The target was the UPF0102 protein EDF46_0786 from Actinomycetes.

Target sequence: MTEDRTHSSPDRGSSPDRGSRLELGAAGEEIAAEYLRECGYRVLARNWRCPEGEIDIVVADDDWVVVVEVKTRSSHAAGHPFESVTPTKLARLRRLTGAWARENPREGSRLRVDAVAVTVAGTAPPTVEHLENVA

Starting nanobody, numbered sequentially along the chain: QVQLQESGGGLVQAGGSLRLSCTYSGQTSSIRFLGWFRQAPGKERETVATIGSRLGFVQYADAVKGRFTISRDNAKDTVYLEMNSLKPEDTAVYYCASGRGLGGIDRFDNWGQGTQVTVSS

All structures and changes in binding described here came from computation, not from measurement.

## Variant 1: G103D

G103D, in the nanobody's CDR3, was expected to hurt. Neither the starting design nor this variant could be placed reliably on the target, so there were no contacts to explain the difference. The starting sequence remained the working design.

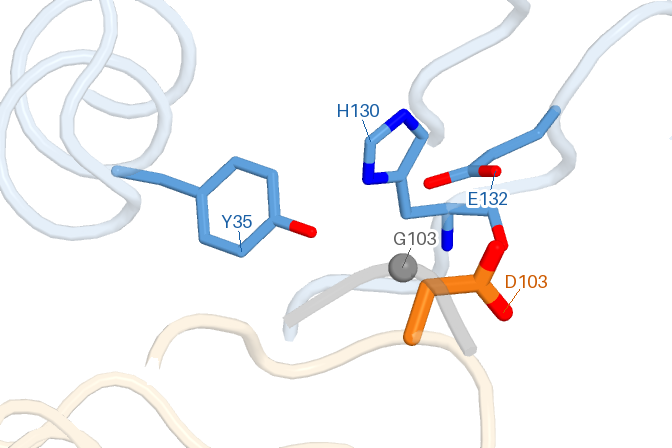
G103D near target Y35, H130 and E132, with the old side chain in gray, the new one in orange and target residues in blue. In every panel, a dashed line is a polar contact in that particular model; only those that persist from model to model count as bonds in the text.

## Variant 2: R107F

With R107F, also in CDR3, predicted affinity rose sharply. The nanobody now settled into a defined position, with its F107 lying against H130 and E132 on a target strand. Arginine might seem the natural partner for a glutamate, but a flat, compact ring probably covered this patch better. This became the working design.

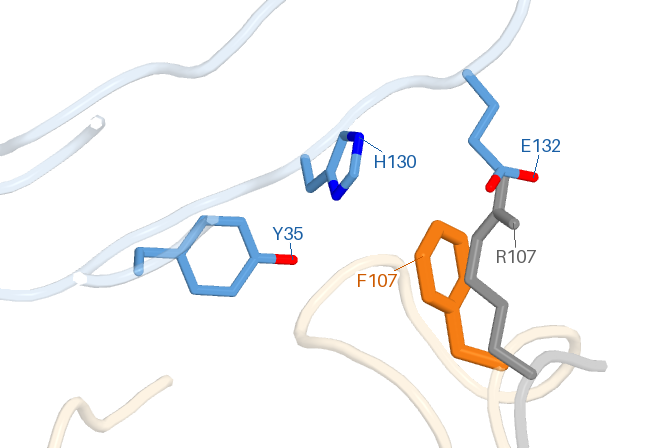
R107F beside target Y35, H130 and E132, with the old binder laid onto the new pose.

## Variant 3: G52Y + G103L

G52Y + G103L, in CDR2 and CDR3 respectively, was predicted to be very damaging. The glycines had only grazed the target, G52 at E38 and G103 at H130, and the variant had no dependable binding mode. Large side chains may have crowded these spots, though the pairing hid which mutation mattered.

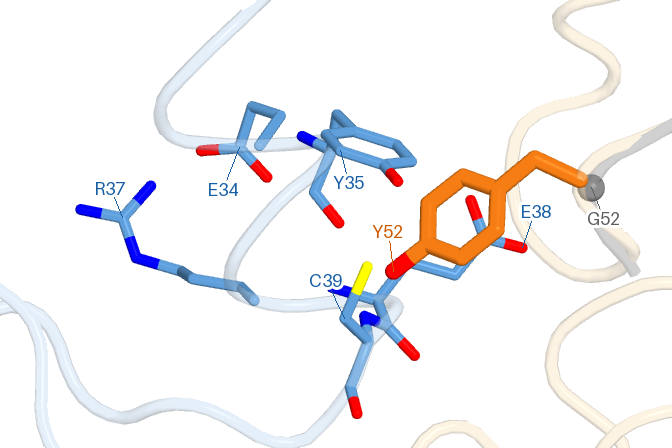
G52Y near target E34, Y35, E38 and C39, with the variant laid onto the earlier design's pose.

## Variant 4: R100K

The predicted effect of R100K in CDR3 was strongly negative. The nanobody's R100 had formed a salt bridge with target E132, and with lysine the complex became uncertain. Since the charge was preserved, arginine's reach or its broad, hydrogen-bonding guanidinium group was probably important.

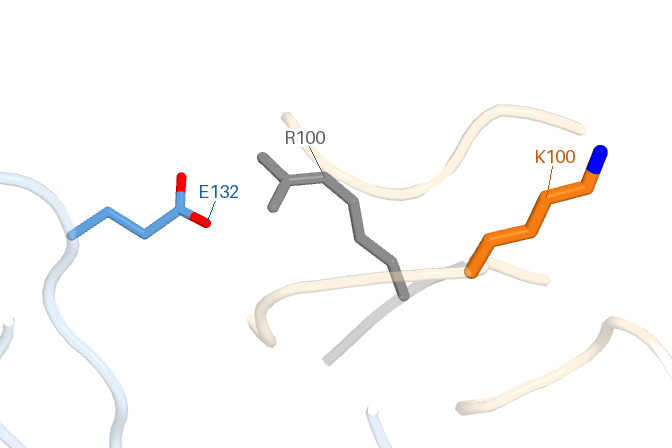
R100K and target E132, with the variant laid onto the earlier design's pose.

## Variant 5: R32Y

R32Y, in CDR1, was expected to give a much weaker binder. The arginine had rested on target C39 and hydrogen-bonded to the backbone of E38, at the end of a helix. No reliable placement emerged with tyrosine. Helix ends of this kind expose carbonyl oxygens, which may have favored a flexible, positively charged donor over a rigid ring.

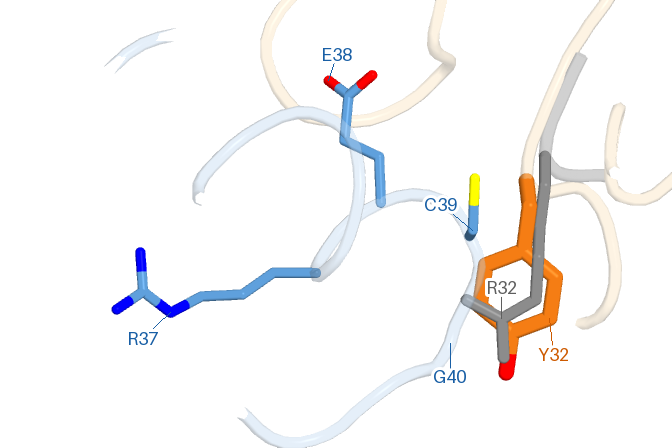
R32Y beside target R37, E38, C39 and G40.

## Variant 6: G101E + L102M

Predicted affinity fell steeply with G101E + L102M in CDR3. G101 had brushed target Y35 and C39, while L102 sat against Y35 and V128 and used its backbone to hydrogen-bond with Y35 and the H130 backbone. The variant's position was unresolved. Either a charge in a tight space or the loss of leucine's branched shape could have been responsible.

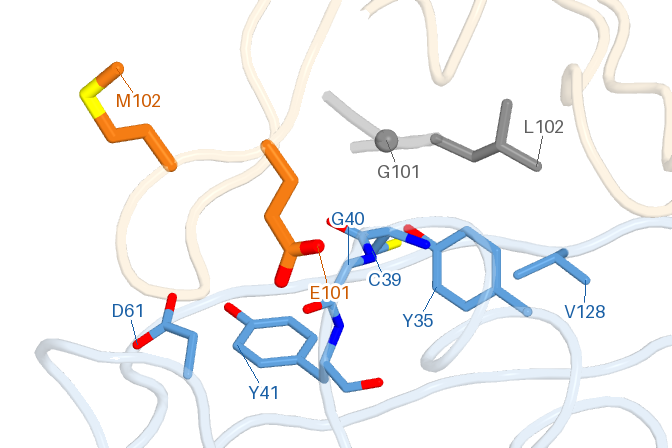
G101E + L102M near target Y35, C39 and V128, with the variant laid onto the earlier design's pose.

## Variant 7: F107S

F107S was expected to hurt badly. It removed the ring that had covered target H130 and E132, and the docking became unreliable again. With both arginine and serine faring poorly here, the earlier gain probably came from what phenylalanine supplied, beyond simply removing a charge.

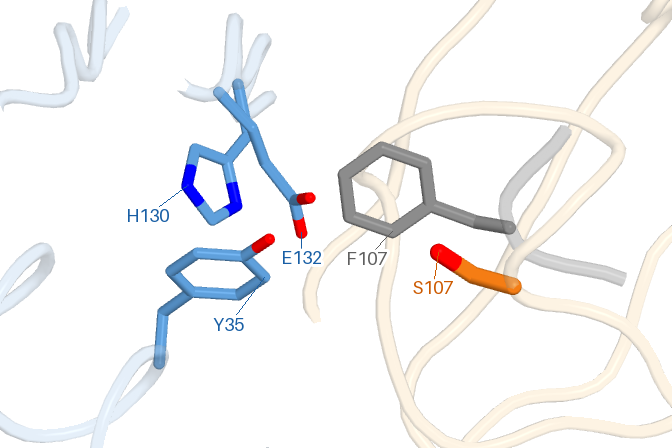
F107S near target Y35, H130 and E132.

## Variant 8: R54I + G103A

R54I + G103A had a large negative predicted effect. In CDR2, R54 had hydrogen-bonded through its backbone to target E38, while G103 lay lightly against H130. The variant lacked a convincing pose. Isoleucine removed a positive charge near an acidic helix, and alanine added bulk to CDR3, but their effects could not be separated.

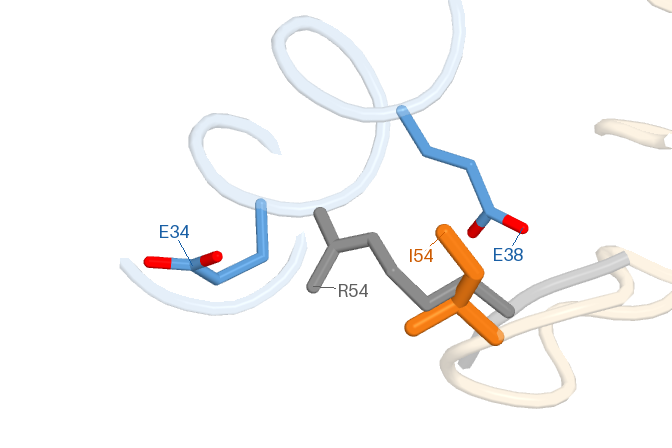
R54I beside target E34 and E38.

## Variant 9: L55G

L55G, in CDR2, was predicted to be highly damaging. The leucine had leaned on target E34 and E38, with a backbone hydrogen bond to the latter, whereas glycine made no lasting contact. The nanobody also lost hydrogen bonds from R32, V58 and L102 to the backbones of target E38, V128 and H130, respectively. The leucine therefore seemed to help seat the whole interface.

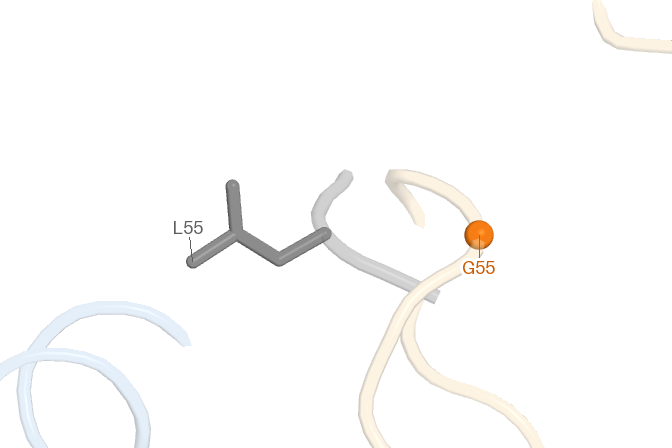
L55G, with the old binder laid onto the new pose and no target residue close enough to be drawn.

## Variant 10: R100S

R100S was expected to weaken binding greatly. Serine had neither the charge nor the length to replace the salt bridge to target E132, and no clear binding mode remained. Together with the lysine result, this suggested a specific need for arginine.

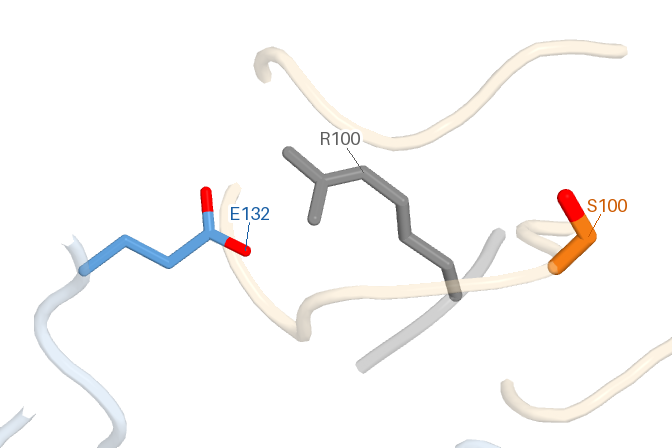
R100S and target E132, with the variant laid onto the earlier design's pose.

## Variant 11: R100N + F107S

For R100N + F107S, predicted affinity dropped a long way. The pair removed both the salt bridge to target E132 and the ring against H130 and E132, leaving the complex ill-defined. F107S had already been very costly alone, so this said little about asparagine.

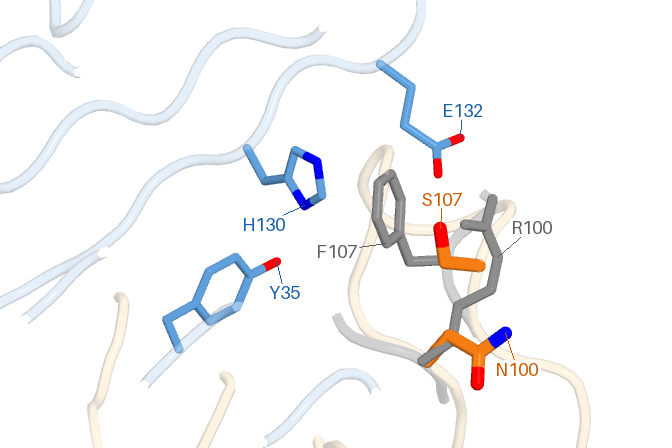
R100N + F107S near target Y35, H130 and E132, with the variant laid onto the earlier design's pose.

## Variant 12: S53V + Q59R

S53V + Q59R, both in CDR2, was predicted to be advantageous. Q59 had only skimmed target V128 and E129, but R59 lay along E129 and formed a salt bridge with it. V53 kept serine's backbone hydrogen bond to target E38. Elsewhere, the nanobody's R54 came to rest on E38, while its D106 approached the like-charged target E132.

The salt bridge was the most plausible source of the gain, although neither mutation was tested alone. Both were carried into the working design.

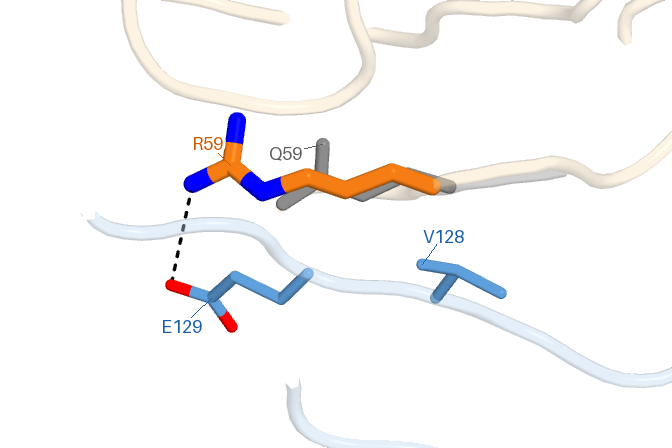
Q59R beside target V128 and E129.

## Variant 13: G52D

The predicted effect of G52D was heavily negative. The glycine had sat just within reach of target E38, and with aspartate the nanobody could no longer be placed with confidence. Charge repulsion was a likely contributor. Simple lack of room was also possible, and would fit the earlier variant containing G52Y.

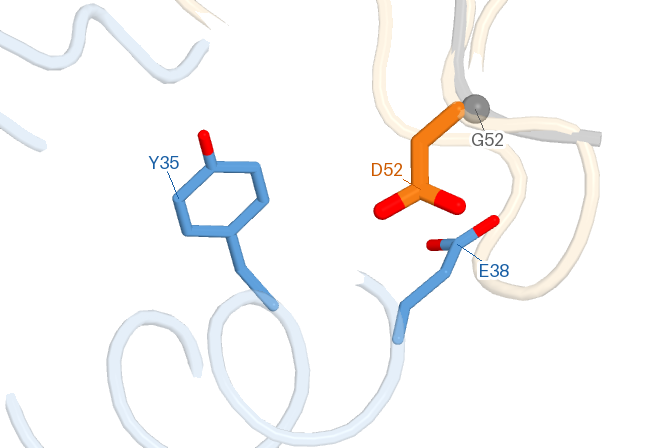
G52D near target Y35 and E38, with the variant laid onto the earlier design's pose.

## Variant 14: G103S

G103S was expected to be a much weaker binder. Where glycine had made only glancing contact with target H130, serine hydrogen-bonded to the backbones of V128 and H130 and pressed against E129. However, neighboring L102 lost its hydrogen bonds to target Y35 and the H130 backbone.

The new bonds apparently came at the expense of better ones, and relief of the repulsion between nanobody D106 and target E132 did not compensate. Every variant replacing G103 had fared worse, suggesting that the loop needed glycine's small size or backbone freedom.

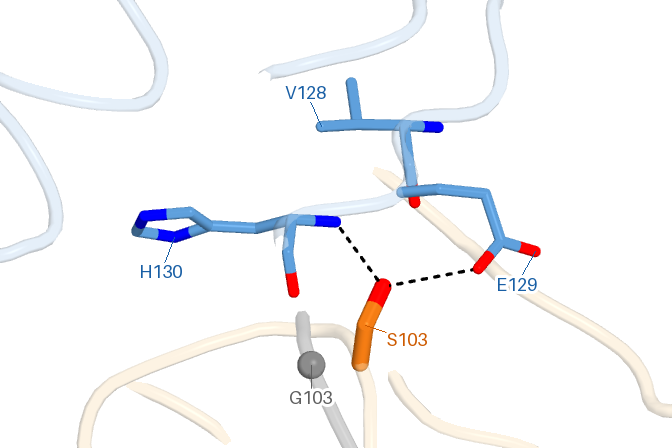
G103S beside target V128, E129 and H130.

## Variant 15: F107W

Predicted affinity fell markedly with F107W. Tryptophan kept phenylalanine's contacts with target H130 and E132, reached Y41 and added a hydrogen bond to E132. The nanobody's R54 also gained a salt bridge to target E34. Against that, R59 and R100 lost their salt bridges to E129 and E132, and L102 lost its backbone pairing with H130. The larger ring probably shifted the nanobody out of its fit along the strand.

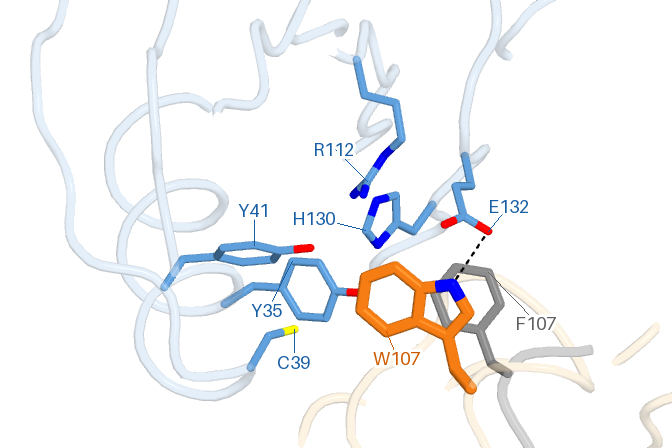
F107W among target Y35, Y41, H130 and E132.

## Variant 16: F57Y

F57Y, in CDR2, was expected to help. Phenylalanine had nestled among target I31, E34 and Y35 on the helix and P126 and V128 opposite them. Tyrosine kept this largely hydrophobic seat, apart from the contact with E34. No new hydrogen bond appeared, so the contacts did not explain the gain. The mutation joined the working design.

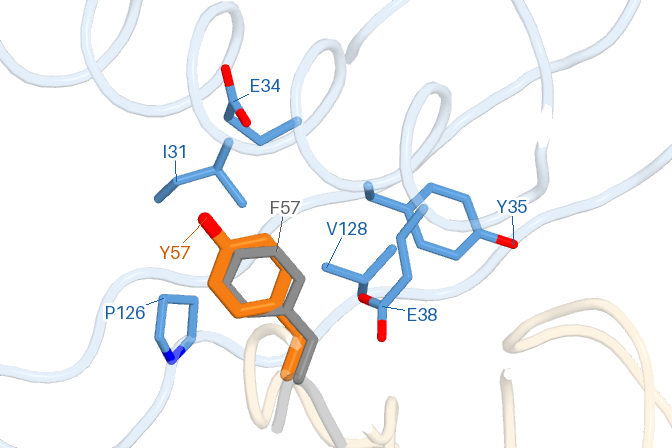
F57Y among target I31, E34, Y35, P126 and V128.

## Variant 17: R32M + L55K

R32M + L55K was predicted to be severely damaging. In the working design, R32 lay against target C39 and now hydrogen-bonded to that residue's backbone, while L55 covered E34 and E38. The variant had no trustworthy pose. Methionine could not donate that hydrogen bond, and lysine replaced a hydrophobic contact, so either might have contributed.

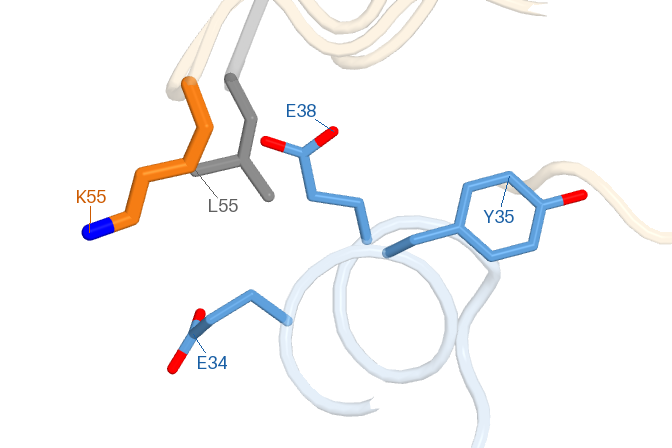
L55K near target E34, Y35 and E38, in the variant that also carried R32M.

## Variant 18: L55K

On its own, L55K was expected to hurt greatly. Lysine touched target E38 and made a backbone hydrogen bond to it, but lost leucine's contact with E34 and formed no salt bridge with either glutamate. The nanobody's L102 again lost its backbone pairing with target H130.

As with glycine, the result suggested that this position needed hydrophobic bulk against the glutamates' aliphatic stems. It also showed that L55K could cause a large predicted loss without R32M.

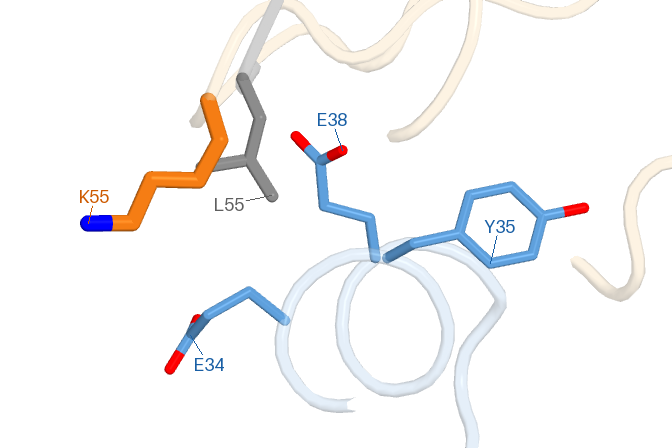
L55K beside target E34, Y35 and E38.

## The final design and what the target favored

The best design overall was variant 16, carrying S53V + F57Y + Q59R + R107F. It had a confidently modelled interface and was predicted to bind far better than the starting nanobody.

Final sequence: QVQLQESGGGLVQAGGSLRLSCTYSGQTSSIRFLGWFRQAPGKERETVATIGVRLGYVRYADAVKGRFTISRDNAKDTVYLEMNSLKPEDTAVYYCASGRGLGGIDFFDNWGQGTQVTVSS

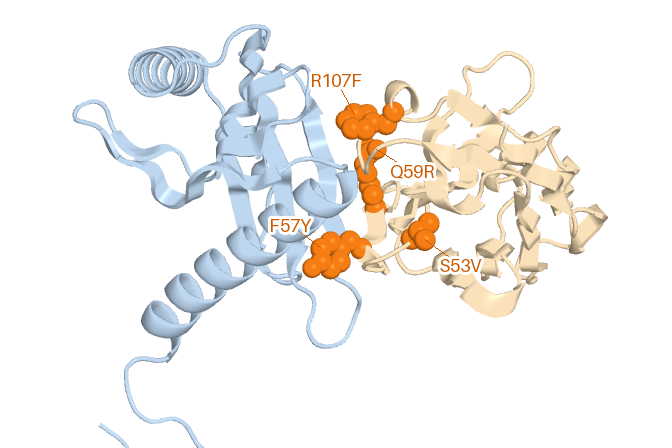
The whole final complex, with the target in pale blue, the binder in pale orange and side chains that differ from the start as orange spheres.

The predictions favored a binder that gripped both the target's helix, from I31 to C39, and the nearby stretch from P125 to E132. Along that stretch, nanobody V58 paired its backbone with target P126 and V128, and L102 did so with H130. Arginines at nanobody positions 59 and 100 matched target E129 and E132, with lysine a poor substitute at 100. At 107, phenylalanine suited target H130 and E132 better than arginine, serine or tryptophan.

Between helix and strand, the favored side chains were largely hydrophobic, with the nanobody's Y57 and L102 both meeting target Y35 and V128. On the helix, leucine was preferred at nanobody position 55, over target E34 and E38, and the arginine at 32 donated a hydrogen bond to the helix end. Nanobody F33, never varied, lay against target Y35, E38 and C39, while the backbones of V53 and R54 bonded to E38.

The predictions argued against replacing the nanobody's glycines at 52 and 103, and against assuming that every nearby glutamate called for a positive charge. They also disfavored gaining local contacts at the expense of existing ones: wherever the backbone bond between nanobody L102 and target H130 was lost, predicted affinity fell sharply.